Q: The target is a DUF3219 domain-containing protein from Bacillales: MALQISTSVEVYGTQLMFVNSYHQIDLINGNKEGLSMTVSVYDNHLKGNLIEQRSYSFVPSVAIDALNFIAQGYIYLKAQPEYAGAVDIIEEGITA

The starting nanobody, numbered sequentially along its chain, is: EVQLVESGGGLVQAGGSLRLSCVASGISLSLGALAWYRQPPGNERDWVATIFNKDEQYADSVKGRFTVSRDNAKNTLYLQMNSLEPEDTATYYCWDIENDIWGQGTLVTVSS

Co-folded model of the target and the binder:
Amino acid sequence: MALQISTSVEVYGTQLMFVNSYHQIDLINGNKEGLSMTVSVYDNHLKGNLIEQRSYSFVPSVAIDALNFIAQGYIYLKAQPEYAGAVDIIEEGITA
Amino acid sequence: EVQLVESGGGLVQAGGSLRLSCVASGISLSLGALAWYRQPPGNERDWVATIFNKDEQYADSVKGRFTVSRDNAKNTLYLQMNSLEPEDTATYYCWDIENDIWGQGTLVTVSS
Repeated sequence: MALQISTSVEVYGTQLMFVNSYHQIDLINGNKEGLSMTVSVYDNHLKGNLIEQRSYSFVPSVAIDALNFIAQGYIYLKAQPEYAGAVDIIEEGITA
Repeated sequence: EVQLVESGGGLVQAGGSLRLSCVASGISLSLGALAWYRQPPGNERDWVATIFNKDEQYADSVKGRFTVSRDNAKNTLYLQMNSLEPEDTATYYCWDIENDIWGQGTLVTVSS
């Protein structure tokens, strides 16, 4: 599971554009009071080059019908303005 | 039928306040990521605020003036807008991000 969206990174005052960069939650930790997650940004879905890592935090829902924390994390990302228009990527092995 | 309906827009003088409501039917707002966007006349939609569970985020242009909130008992998303400026004139939309459902919008006009 990941998000696909174009991103720009500033390097020495120059903007570099990565079309269809691949954004994946690589680490999530915490408890019902708060989760921290590390999002790795790769140049594309082949994950050849790590461009950037971003940190986010949110308070999860722990209701009995709530999604798992990783699914909640991706919904949280799509709610961020930098992820407006991001496309969900479903990978093989997202089950179990 | 899944629907989001915004209300509370209108004409207000600069410095005034309005509270917008977004009522959901056919879905529960309690577990979703919900946002307010606005579209100024002749412009694209701009992000205003987001609520996710207990987390609130705001565009820099509205920080300290606007407050987003959710009333789960009424299945309603609110946007409290204070210290309104003419630049806040826009059609305001609510958005259920997970389900990709938008409301029809409510017009806010701020006169100088």

A: All structures and binding effects here are computed, so experiments might show something different.

Q: What does Q57D do in the binder's CDR2?

A: It is predicted to weaken binding. It replaces a neutral amide with a shorter acid, but neither design has a reliable pose, so contacts cannot explain the loss.

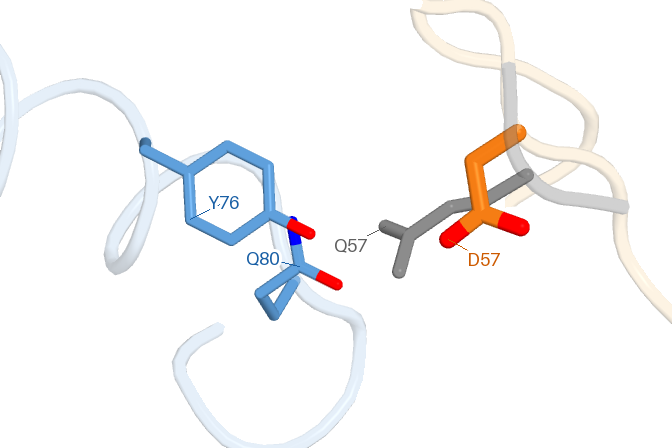
Q57D near target Y76 and Q80, with the old side chain gray, the new one orange and target residues blue. The close-ups each come from a single predicted structure, whose polar contacts are dashed; the text follows the consensus of the predictions, so the two can differ.

Q: And L31N, in CDR1?

A: The predicted effect is about neutral. With either leucine or polar asparagine, the binder's placement is uncertain. The starting design remains the baseline.

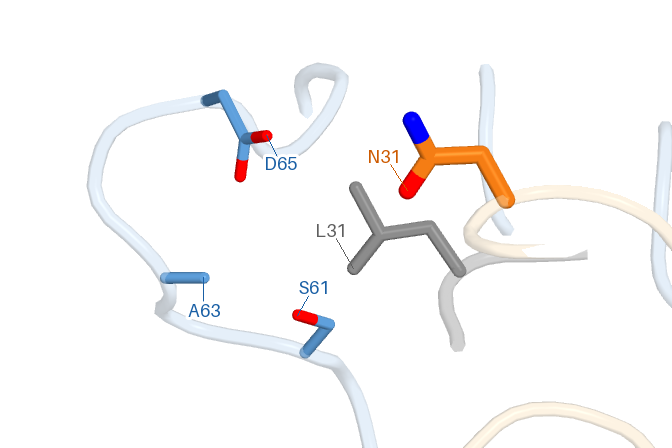
L31N with target S61, A63 and D65.

Q: What about F52Y and D55E in CDR2, with I97T in CDR3?

A: This candidate is disfavored by the calculation. It has no dependable pose either, and the result does not separate the three substitutions.

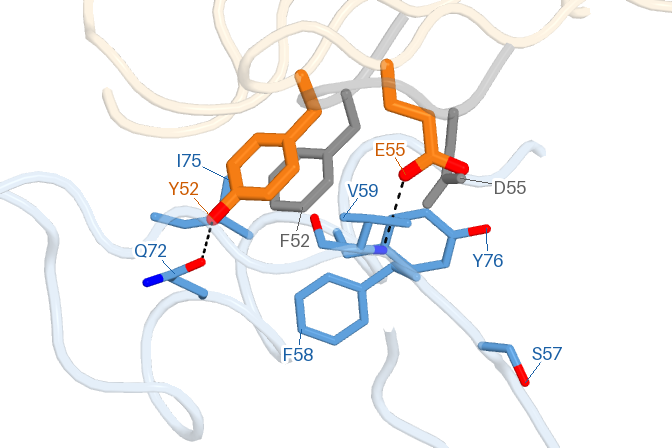
F52Y and D55E near target F58, V59, I75 and Y76.

Q: And F52Y alone?

A: The predicted effect is negative. The added hydroxyl is a liability in this background, though without a settled pose the reason is unclear.

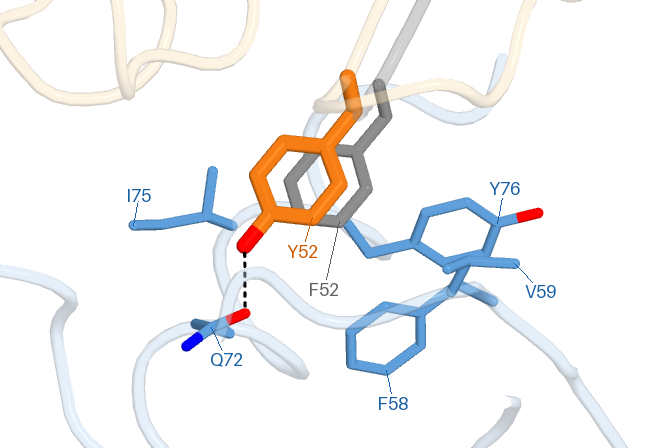
F52Y with target F58, Q72, I75 and Y76.

Q: How does A33N in CDR1 fare alongside N53T in CDR2 and I97V?

A: The combination is computed to be unfavorable. There are still no trustworthy contacts to interpret, and the baseline stands.

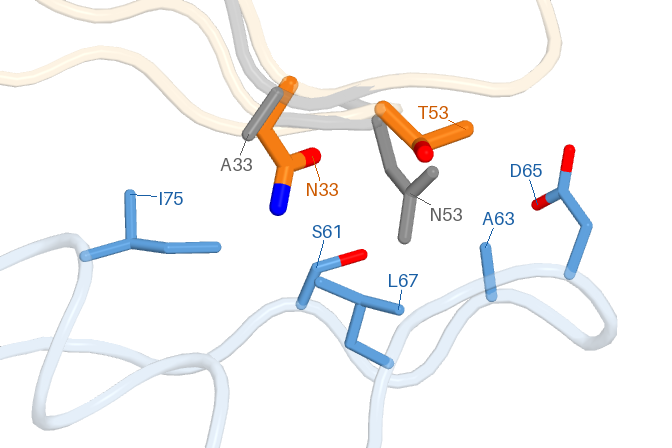
N53T and A33N near target S61, D65 and I75, with the old binder laid onto the new pose.

Q: What does I97V do by itself?

A: It is predicted to strengthen binding and becomes the baseline. The binder now takes a defined pose, with V97 against K78 and A79 on a target helix. Valine is one carbon smaller than isoleucine, which may let it sit more snugly. The previous candidate's loss thus appears to come from A33N, N53T or both.

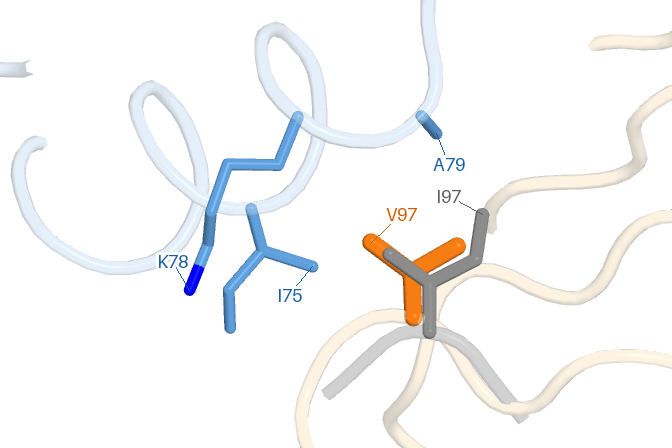
I97V beside target I75, K78 and A79.

Q: With V97 in place, what about D55L?

A: It is predicted to be severely damaging. Binder D55 lies against target F58 and V59 and hydrogen-bonds to the V59 backbone, whereas leucine leaves no reliable pose. A larger, nonpolar side chain probably suits that backbone's polar groups poorly.

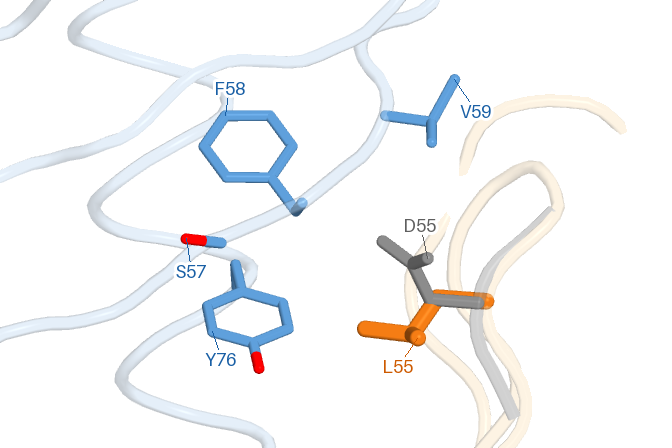
D55L with target S57, F58, V59 and Y76.

Q: And L31W and F52N, with E98Q in CDR3?

A: The calculation strongly disfavors them. In the baseline, binder L31 only grazes target S61 and D65, F52 nestles among target F58, Q72, I75 and Y76, and E98 meets target I75. The candidate's pose is uncertain. Losing the ring at 52 is a plausible cause, but it is not isolated.

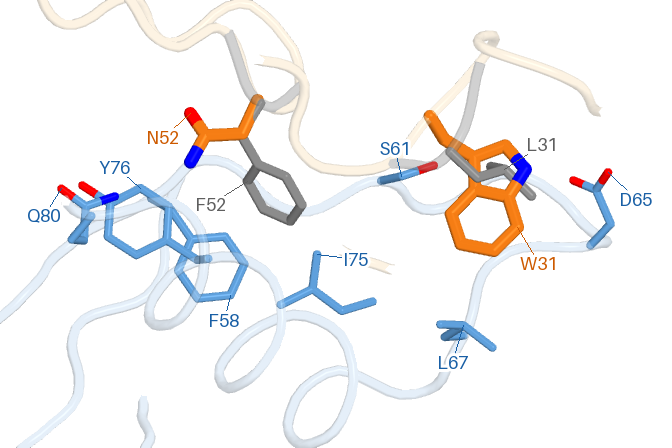
F52N and L31W near target F58, S61, I75 and Y76, with the candidate laid onto the baseline's pose.

Q: What happens with W95D in CDR3?

A: Binding is predicted to weaken. Binder W95 just brushes target K78, yet aspartate leaves the pose unresolved, despite a charge complementary to lysine. So slight a contact explains little; tryptophan may support the binder's own structure.

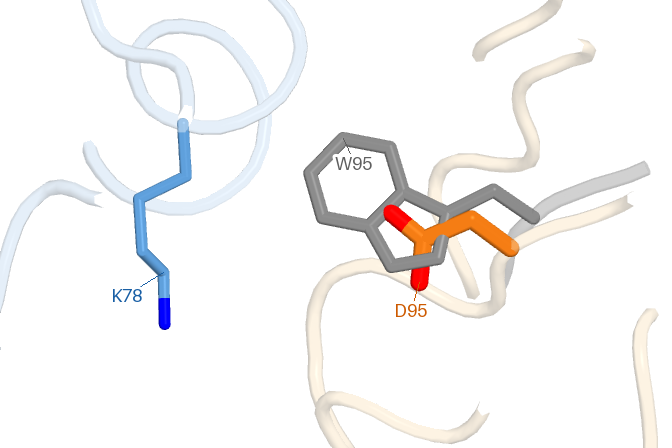
W95D beside target K78.

Q: How about D55Y?

A: The predicted effect is strongly negative. The defined pose, with aspartate against target F58 and bonded to the V59 backbone, is lost again. Tyrosine can hydrogen-bond, so together with leucine it suggests that bulk is a problem here.

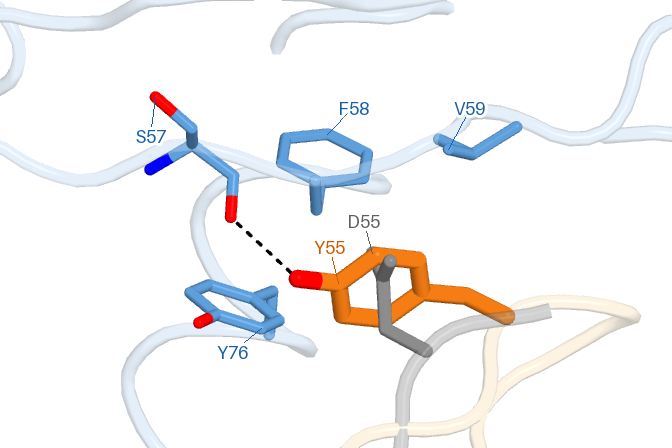
D55Y with target S57, F58, V59 and Y76.

Q: And A33P?

A: It is computed to be highly unfavorable. Binder A33 has marginal contact with target I75 and A79, and the proline candidate cannot be placed confidently. Proline restricts the backbone and removes its amide hydrogen, which could distort the end of CDR1.

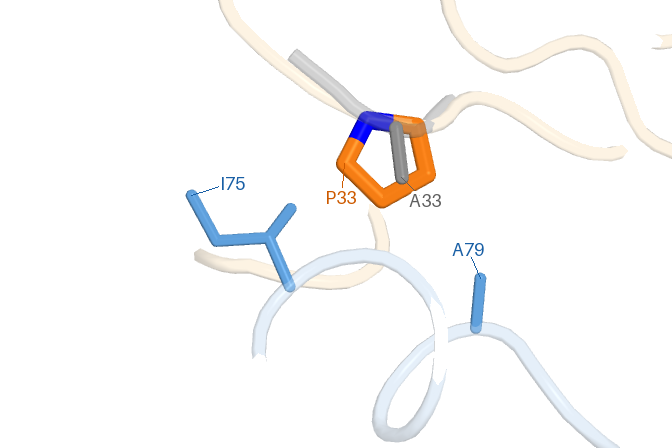
A33P near target I75 and A79.

Q: What about N53L, E56I and Q57D together in CDR2?

A: They are predicted to be advantageous, and all three enter the baseline. Binder N53 contacts target V59, P60 and S61, with a hydrogen bond to the V59 backbone. Leucine keeps only P60 and S61, though its nonpolar surface may suit the proline ring. Position 56 has no persistent target contact before or after, and D57 keeps glutamine's hydrogen bonds to target Y76 and Q80.

Elsewhere, binder T50 gains contact with target A79 and binder W95 with target A84, while D55 stops resting against target V59. No single substitution can take the credit, and Q57D alone is disfavored in the starting design.

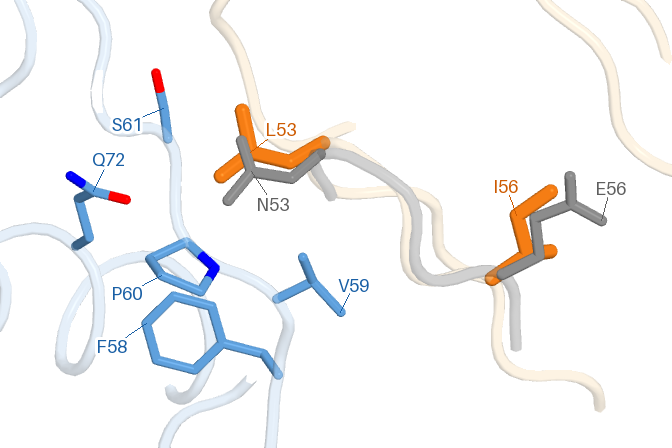
N53L and E56I with target F58, V59, P60 and S61.

Q: From there, what do L53H, D55T and D57Q do?

A: They are predicted to weaken binding, so the baseline stays. Histidine retains target S61 but loses leucine's contact with P60. T55 and Q57 preserve the hydrogen bonds at their positions, and each adds packing against target Y76. The lost proline contact may matter, but these effects cannot be separated.

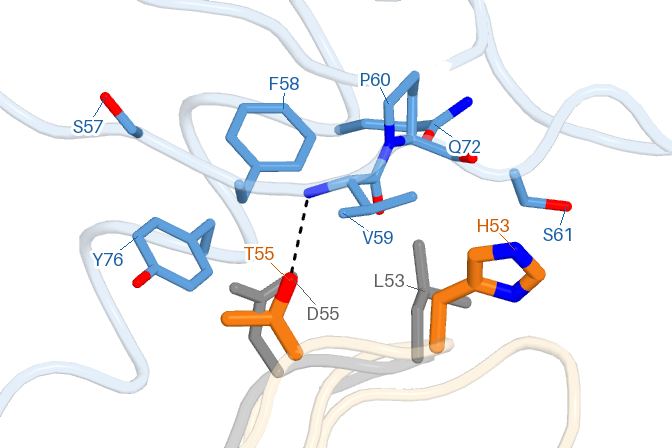
L53H and D55T near target V59, P60, S61 and Y76.

Q: What does F52Y do on this baseline?

A: Here it is favored by the calculation and carried forward. Tyrosine keeps phenylalanine's contacts with target Q72, I75 and Y76 but loses F58, so the contacts do not explain the gain. The same substitution is disfavored in the starting design, suggesting that its value depends on the intervening changes.

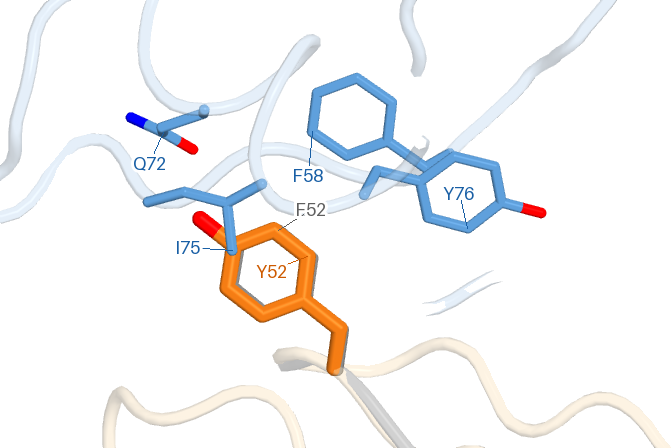
F52Y among target F58, Q72, I75 and Y76.

Q: And S30G and L31D in CDR1, with D55T?

A: The predicted effect is positive, making this the baseline. Neither CDR1 position touches the target steadily before or after. T55 keeps aspartate's contact with target F58 and bond to the V59 backbone, and adds target Y76, perhaps through its methyl group. Binder Y52 also reaches F58. Still, D55T appears in a disfavored candidate too, and the CDR1 changes could act indirectly.

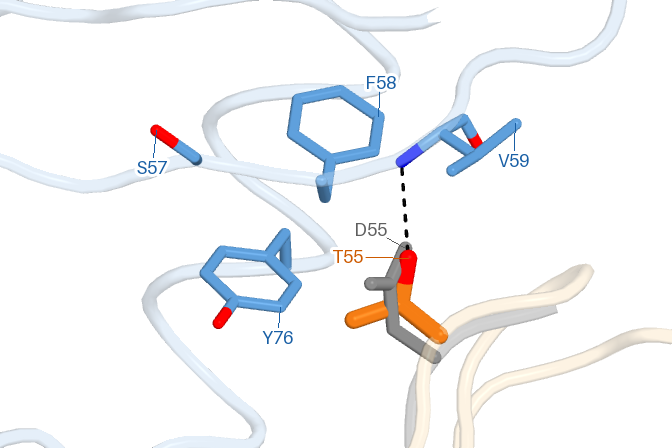
D55T with target S57, F58, V59 and Y76.

Q: What about A33D, Y52V and T55S?

A: They are predicted to weaken binding greatly, and no reliable pose remains. Aspartate puts a charge where alanine skims nonpolar target I75 and A79. Valine removes the ring lying among target F58, Q72, I75 and Y76, and serine drops threonine's methyl at a position touching F58 and Y76. Any of these could contribute.

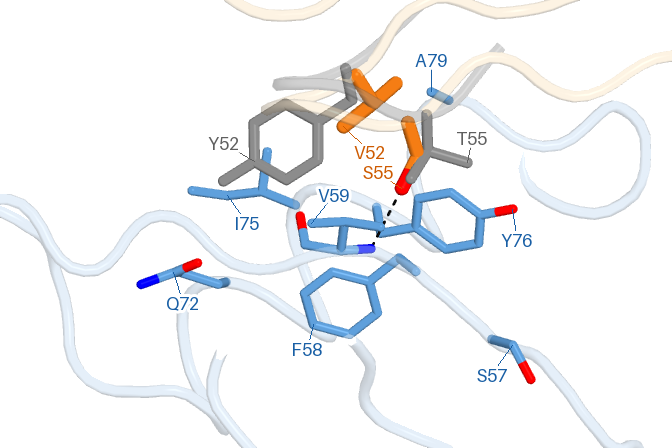
Y52V and T55S near target F58, V59, Q72, I75 and Y76.

Q: Which design comes out best overall?

A: The one carrying S30G, L31D, F52Y, N53L, D55T, E56I, Q57D and I97V. It is predicted to bind far better than the start, with a confidently modelled interface.

Its sequence is: EVQLVESGGGLVQAGGSLRLSCVASGISLGDGALAWYRQPPGNERDWVATIYLKTIDYADSVKGRFTVSRDNAKNTLYLQMNSLEPEDTATYYCWDVENDIWGQGTLVTVSS

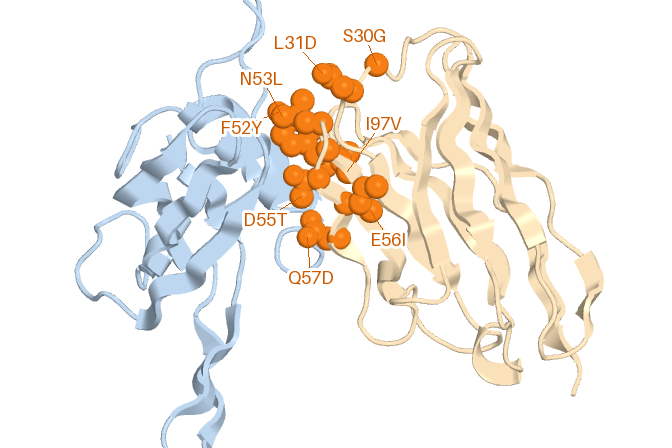
The final complex, with the target pale blue, the binder pale orange and side chains that differ from the start as orange spheres.

Q: What does this target want from a binder?

A: The predictions favor a CDR2 that spans the target's F58 to S61 stretch and its helix around I75 and Y76. That means an aromatic ring at binder 52, tyrosine in the final context, and leucine at 53 against target F58, P60 and S61. Position 55 suits a compact polar residue such as threonine, bonded to the target's V59 backbone, and 57 a hydrogen-bonding partner for target Y76 and Q80. In CDR3, they favor a small hydrophobic valine at 97 against target K78 and A79.

Around these, binder T50 bonds to the target's A79 backbone, while binder W47, K54, W95 and E98 meet target P81, V59, A84 and I75, respectively.

The predictions disfavor bulky residues at binder 55, proline at 33, aspartate at 95, and combinations that remove the ring at 52 or make 33 polar.